Substitutions in a minibinder against a family 28 glycosyl transferase domain

The starting design is a 73-residue minibinder that lays a strand and two helices against a Chloroflexota protein containing a glycosyl transferase family 28 C-terminal domain. The target sequence may cover just one domain.

Target: MGPLEETALAIAEARLPITLVVIAGRNQKLKARLEARTWPIPAFVYGFVRDMPTFMRAADVLVTKAGPGTISEALNASLPMILYSRLPGQEDGNIPYVTENGAGIWAPSVPKIVSALRYWQTNRAAYAQARQACREMARPTAARDIARCLMERLQTLQRHPPATPAQIASVEDQ

Starting binder: SASGEYIFVQFNSPDGPKSRDPEARFALILAMVDIEPDNPALIDMLERLADDLDSPASRARLERVLARLRARQ

Predicted starting complex, target first:
Amino acid sequence: MGPLEETALAIAEARLPITLVVIAGRNQKLKARLEARTWPIPAFVYGFVRDMPTFMRAADVLVTKAGPGTISEALNASLPMILYSRLPGQEDGNIPYVTENGAGIWAPSVPKIVSALRYWQTNRAAYAQARQACREMARPTAARDIARCLMERLQTLQRHPPATPAQIASVEDQ
Amino acid sequence: SASGEYIFVQFNSPDGPKSRDPEARFALILAMVDIEPDNPALIDMLERLADDLDSPASRARLERVLARLRARQ
């Protein structure tokens, strides 16, 4: 998946009945490029934001790279996630933990991101289930449960290496 | 995110899911009005949110903002 700009524009070209709120952070050149674009759907561009919890609560879906801090923030806001990339050099236990519990969808391409957005946008029950999964994972014991699940998954992979190492290595060994 | 980069999505379909936190959505729309008061999406966004707001003060403020935006057209 390409940079933030390419991803946001490609989602917008699908012309779903959605609004995008795109946060460029401290990257002023990126912000200026996003603001200069003509968007085929409603889009609002921000730079650095201090009140991220309000943005999280106002949103219906977060489309993001998989980072443990960002995932934790979204879970605490009951915000379903579409994860399109992993952080460089990190183990990917966070992705399967989020997706296998129903709080997010792994979508490493624009067509998959668009399909996931359309799925939740048109299926109220599926979206409600994803929100409920986020609430359950955000409980006070969730951090201990996440750590235990990650350790069990890593130990299972070490004992029983996958028969197709290239596929799993490309996804999990970043 | 380490870079502070995010893509947030809000659903706009009348048949889609309702806003999960209408007061937070309203606060963000007010900030959008300050930045781009002539953005044509704002009136539709506020009209769709109005039925989801429970606070009479928030509903009254929403109606005042709508009146101001409609007057600009």
């Amino acid at each position: 998946m390409g940079p933030l700009e390419e991803t946001a524009l490609a989602i917008a070209e699908a012309r779903l009945p959605i609004t995008l709120v795109v946060i460029a952070g401290r990257n002023q050149k990126l912000k200026a490029r996003l603001e200069a674009r003509t968007w085929p759907i409603p889009a609002f561009v921000y730079g650095f934001v201090r009140d991220m919890p309000t943005f999280m609560r106002a949103a219906d879906v977060l489309v993001t790279k998989a980072g443990p801090g960002t995932i934790s923030e979204a879970l605490n806001a009951s915000l379903p996630m579409i994860l399109y990339s992993r952080l460089p050099g990190q183990e990917d236990g966070n992705i399967p933990y989020v997706t296998e519990n129903g709080a997010g969808i792994w979508a490493p391409s624009v067509p998959k991101i668009v399909s996931a957005l359309r799925y939740w946008q048109t299926n109220r029950a599926a979206y409600a289930q994803a929100r409920q999964a986020c609430r359950e994972m955000a409980r006070p014991t969730a951090a201990r449960d996440i750590a235990r699940c990650l350790m069990e998954r890593l130990q299972t992979l070490q004992r029983h290496p996958p028969a197709t190492p290239a596929q799993i290595a490309s996804v999990e060994d970043q | 995110s380490a870079s502070g980069e995010y893509i947030f999505v809000q659903f706009n379909s009348p048949d889609g899911p309702k806003s999960r936190d209408p007061e937070a959505r309203f606060a963000l729309i007010l900030a959008m009005v300050d930045i781009e008061p002539d953005n044509p999406a704002l009136i539709d966004m506020l009209e769709r949110l109005a039925d989801d707001l429970d606070s009479p003060a928030s509903r009254a403020r929403l109606e005042r903002v709508l009146a101001r935006l409609r007057a600009r057209q």

The binder's strand, Tyr6 to Phe11, slots between two target strands, hydrogen-bonding to the backbone of Thr19, Val21 and Ile23 on one side and Asp60, Val61 and Val63 on the other. The following loop reaches the target's Gln121 and Arg124, and the helices cover its Phe44, Phe55 and Ala58. All structures and binding outcomes here are computed, not measured. Each trial modifies the parent, the best design so far.

Trial 1. The verdict on G16A with A31R is improved predicted binding, and both are carried forward. On the binder's first helix, Ala31 only grazed the target's Tyr46, whereas Arg31 forms a salt bridge with its Asp51 and rests on its Phe55. In the binder's loop, Ala16 makes only glancing contact, losing glycine's backbone hydrogen bond to the target's Arg124. The arginine is the likelier contributor, although the two changes are not separated.

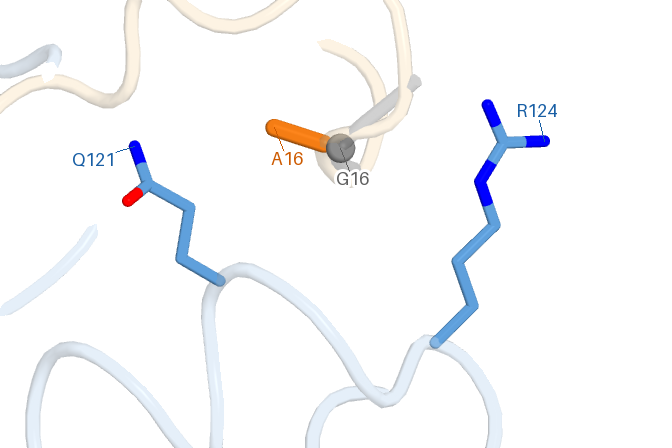
G16A beside the target's Gln121 and Arg124, with the old side chain gray, the new one orange and target residues blue. These views use one predicted model apiece and draw its polar contacts as dashes; a bond that most other predictions lack is treated as absent in the text.

Trial 2. With P14N, affinity for the target is expected to decrease, so the parent stays. Either residue in this binder loop merely brushes the target's Arg124, and the contacts do not explain the loss. Proline may help by stiffening the loop.

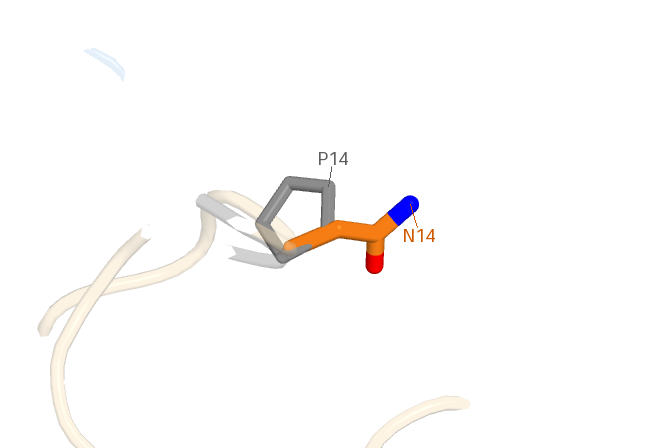
P14N, with no target residue near enough to be drawn.

Trial 3. The Y6I form is predicted to grip the target about as tightly as the parent, which is retained. At the start of the binder's strand, Tyr6 lies against the target's Ile23, Met52, Met56, Leu62 and Thr70. Isoleucine keeps the backbone pairing but loses Met56 and Thr70, suggesting that those contacts are dispensable.

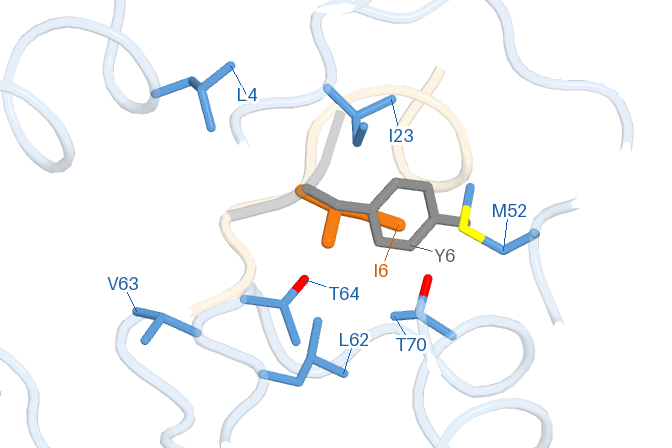
Y6I among the target's Ile23, Met52, Leu62 and Thr70.

Trial 4. For the binder carrying Y6W, modelled association is on par with the parent, and the substitution is dropped. Tryptophan touches the same target residues as tyrosine, so the site appears to have room for a larger ring without rewarding it.

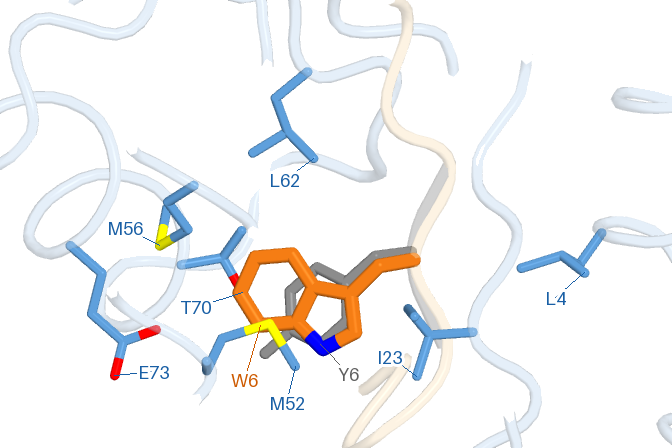
Y6W with the target's Ile23, Met52, Met56, Leu62 and Thr70.

Trial 5. The verdict on I7V with F11V is greatly reduced predicted binding, and neither is kept. Both strand positions retain their backbone hydrogen bonds. However, the binder's Val7 loses isoleucine's packing against the target's Leu4, Thr7, Ala8 and Val63, while Val11 loses the ring's contacts with the target's Val61, Trp120, Gln121 and Tyr127. Backbone pairing alone apparently cannot make up for the lost hydrophobic burial.

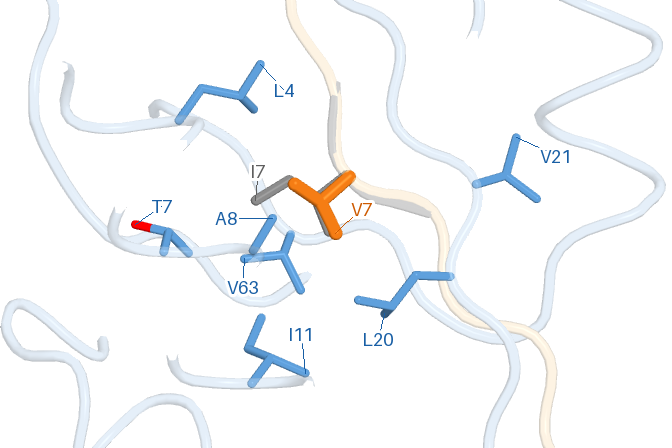
I7V near the target's Leu4, Thr7, Ala8 and Val63.

Trial 6. With V9D and F11V, affinity will probably decrease, and the parent stands. In mid-strand, the binder's Val9 sat against the target's Ile18 and Leu117. Aspartate gives up Leu117 and hydrogen-bonds to the target's Val61 backbone, but brings charge into a greasy site. The binder's Val11 again lacks the ring's contacts, making it a suspect common to both losses.

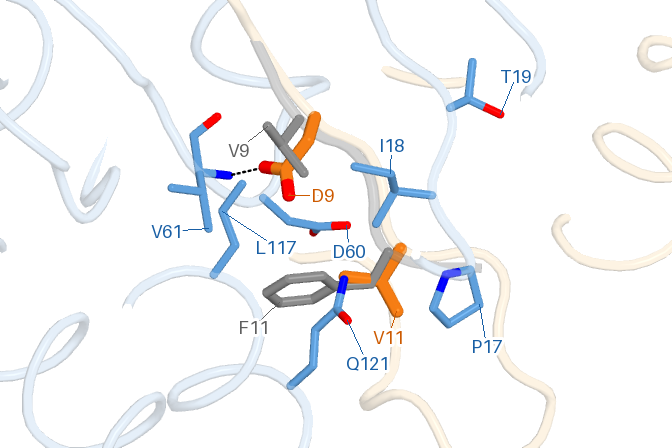
V9D and F11V with the target's Ile18, Asp60, Val61, Leu117 and Gln121.

Trial 7. The Q10L form is predicted to grip the target more tightly and becomes the parent. The binder's Gln10 offered only backbone pairing with the target's Thr19. Leucine preserves this and adds packing against the target's Ala59. The gain belongs to this one substitution, plausibly because a nonpolar side chain is easier to bury here than an amide.

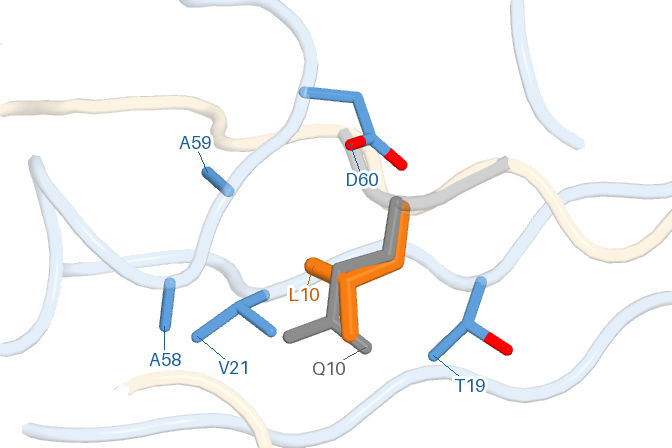
Q10L beside the target's Thr19, Val21 and Ala59.

Trial 8. For the binder carrying I7V and N39V, computed association is level with the parent, so neither is adopted. This time the binder's Val7 holds on to the target's Leu4 and Val63, losing only Thr7 and Ala8. Between the binder's helices, Val39 leans on the target's Phe44 as asparagine did. This tolerance points toward F11V as the larger problem in trial 5, though the parent has since changed.

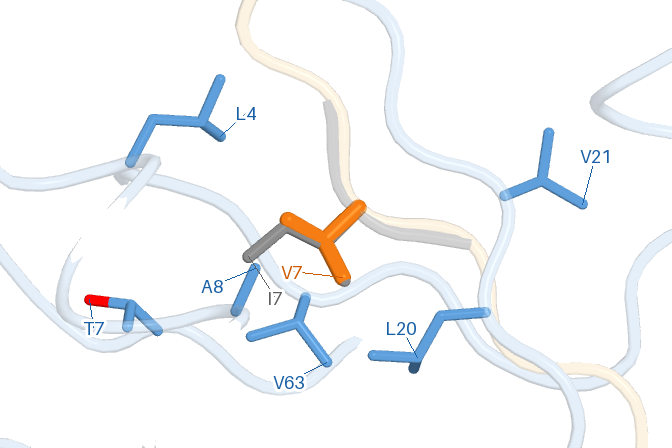
I7V with the target's Leu4, Thr7, Ala8 and Val63.

Trial 9. The verdict on Y6E is essentially unchanged predicted binding, and tyrosine stays. Glutamate surrenders packing with the target's Met52, Met56 and Thr70, and a hydrogen bond to its Glu73, but hydrogen-bonds to its Thr64 and Thr70. These hydroxyl groups may be what lets the site accommodate a charge.

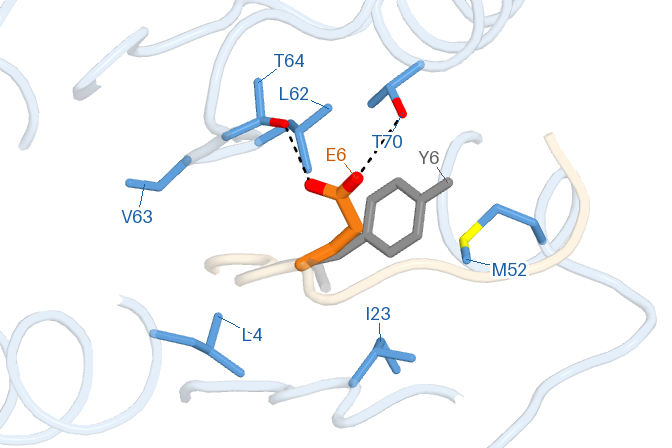
Y6E near the target's Ile23, Leu62, Thr64 and Thr70.

Trial 10. With L42T, affinity is expected to stay about the same, and the parent is kept. On the binder's second helix, threonine meets the target's Phe44 just as leucine did, so this contact seems not to require a large hydrophobic residue.

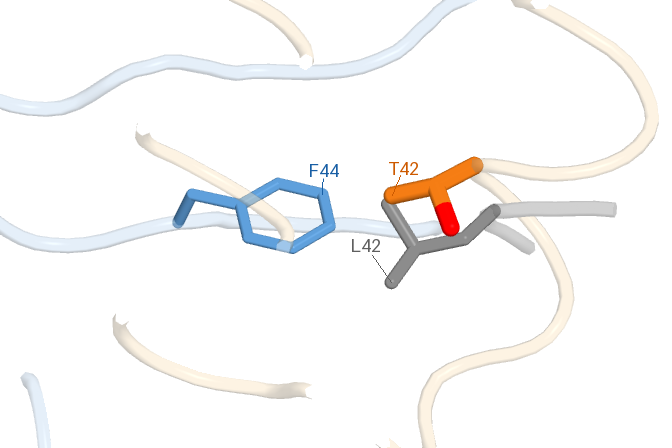
L42T next to the target's Phe44.

Trial 11. The form with Y6M and L10P is predicted to grip less tightly and is set aside. The binder's Met6 keeps most of tyrosine's packing, though not the target's Met56 or the bond to its Glu73. The binder's Pro10 trades the target's Ala59 for Thr19 and Val21. A backbone bond to Thr19 survives, but proline lacks an amide hydrogen and fits strands poorly. Given the tolerance at position 6, proline is the more probable cause.

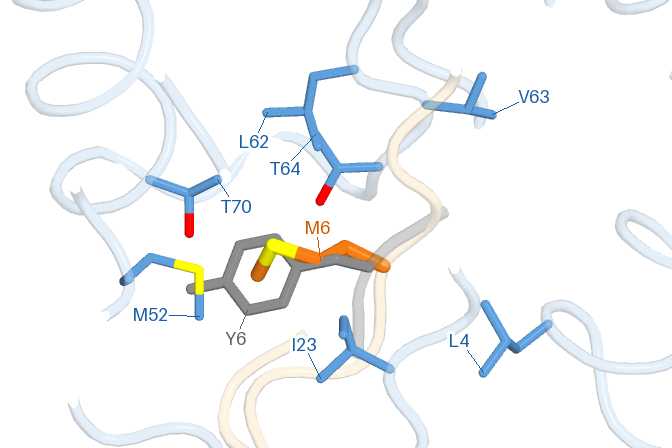
Y6M among the target's Ile23, Met52, Leu62 and Thr70.

Trial 12. For the binder carrying Y6F, F8V and L28A, modelled association is strongly disfavored, and all are discarded. The binder's Phe8 filled a pocket lined by the target's Ile23, Met52, Phe55, Met56, Ala59, Leu62 and Leu79; valine reaches only Val21 and Ala59. On the binder's first helix, Ala28 loses leucine's packing on the target's Phe55 and Ala58, while the binder's Phe6 lets go of the target's Met56, Thr70 and Glu73. The emptied pocket is the obvious suspect, but the substitutions cannot be disentangled.

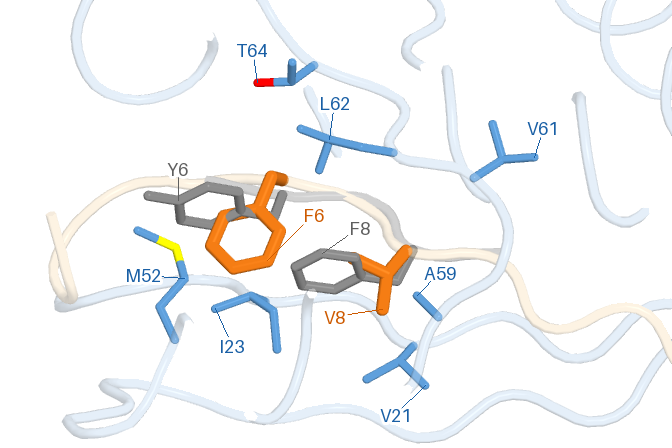
Y6F and F8V with the target's Val21, Ile23, Met52, Ala59 and Leu62.

Trial 13. The verdict on S19A, R25Q and I35K is improved predicted binding, and all are carried forward. On the binder's first helix, Ile35 lay on the target's Phe44 and Tyr46. Lysine keeps Tyr46 and adds a salt bridge to the target's Glu35 and a hydrogen bond to its Val45 backbone, despite approaching its Lys31. The binder's Gln25 replaces a salt bridge to the target's Asp60 with a hydrogen bond and packs against its Ala58. Binder loop position 19 hardly makes contact either way. The lysine's polar partners could explain the gain, but it is not tested alone.

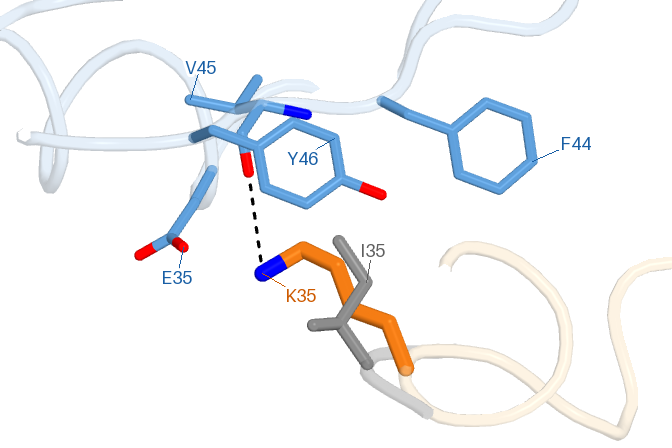
I35K with the target's Glu35, Phe44, Val45 and Tyr46.

Trial 14. With N12Q and A24L, affinity will probably stay put, and neither is retained. Just past the binder's strand, Gln12 keeps asparagine's hydrogen bonds to the target's Pro17 and Thr19 but loses the one to its Ile18 backbone. On the binder's first helix, Leu24 covers the target's Arg57 and Ala58, as alanine already did, so the added bulk seems to buy little.

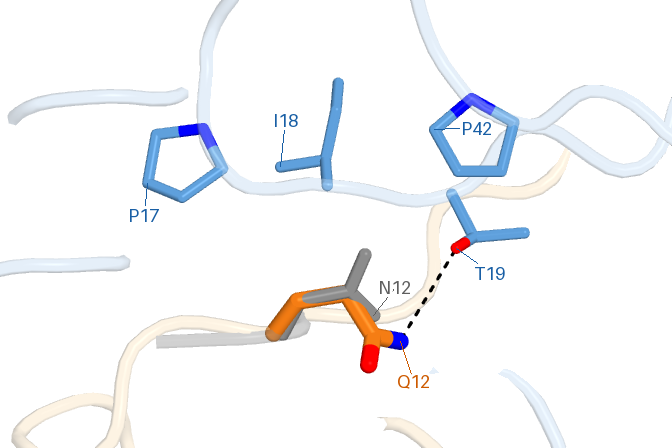
N12Q beside the target's Pro17, Ile18 and Thr19.

Trial 15. The form with F8W, L10Y and F11Y is expected to grip less tightly, leaving the parent in place. The binder's Trp8 and Tyr10 both gain the target's Val21, and Tyr10 also reaches its Ala58. The binder's Tyr11 loses the target's Tyr127 but gains Ile18 and hydrogen bonds to the Leu117 and Gln121 backbone. These richer contacts do not explain the decline; enlarging several strand residues together may overcrowd the site.

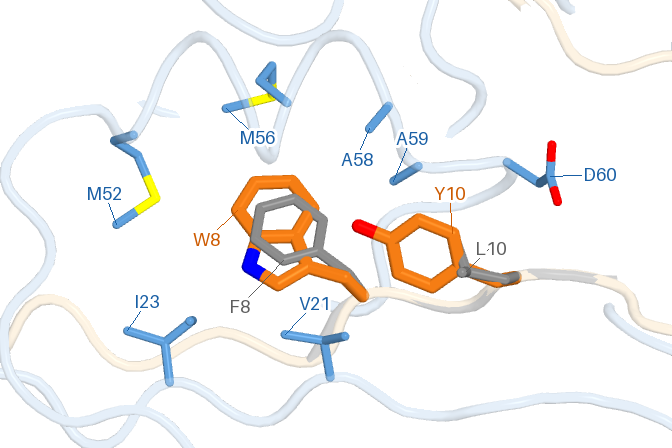
F8W and L10Y with the target's Val21, Ile23, Met52, Met56, Ala58 and Ala59.

Trial 16. For the binder carrying Y6D and A16G, predicted association is on par with the parent, which is retained. The binder's Asp6 packs only against the target's Leu62 but, like glutamate, hydrogen-bonds to its Thr64. The binder's Gly16 loses contact with the target's Gln121 and keeps the backbone bond to Arg124 that alanine makes in this parent. Undoing G16A without evident cost hints that A31R mattered more in trial 1.

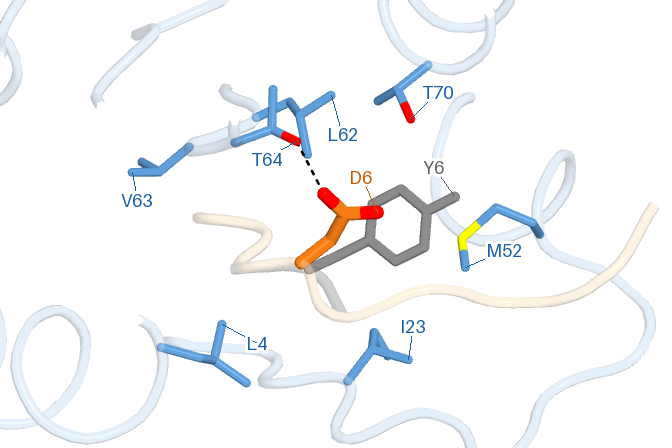
Y6D near the target's Ile23, Leu62, Thr64 and Thr70.

The best design comes from trial 13 and carries Q10L, G16A, S19A, R25Q, A31R and I35K. It is predicted to bind far better than the starting design, with a confidently modelled interface.

Final binder: SASGEYIFVLFNSPDAPKARDPEAQFALILRMVDKEPDNPALIDMLERLADDLDSPASRARLERVLARLRARQ

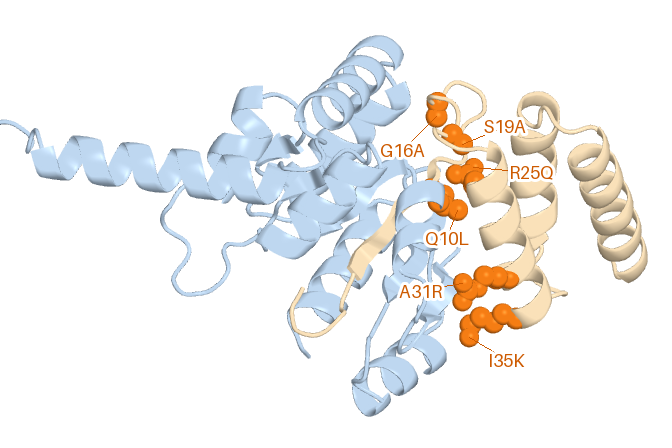
The final complex, with the target pale blue, the binder pale orange and side chains that differ from the start as orange spheres.

For this target, the predictions favor a strand paired along both edges and anchored by well-fitted hydrophobic side chains. On the binder, that means Phe8 and Phe11 in their pockets, a small nonpolar residue at 9 and leucine at 10, with isoleucine or possibly valine at 7. Pro14 is worth keeping, and positions 6 and 42 are permissive. The first helix appears to suit Leu28 against the target's Phe55, with basic residues at 31 and 35 facing the target's Asp51 and Glu35. The binder's Arg20 hydrogen-bonds extensively to the target's backbone, although its importance is untested.

The predictions disfavor shrinking either phenylalanine to valine, placing aspartate at 9 or proline at 10, and enlarging positions 8, 10 and 11 together. Each of these warnings rests on combined substitutions, so individual blame remains an inference.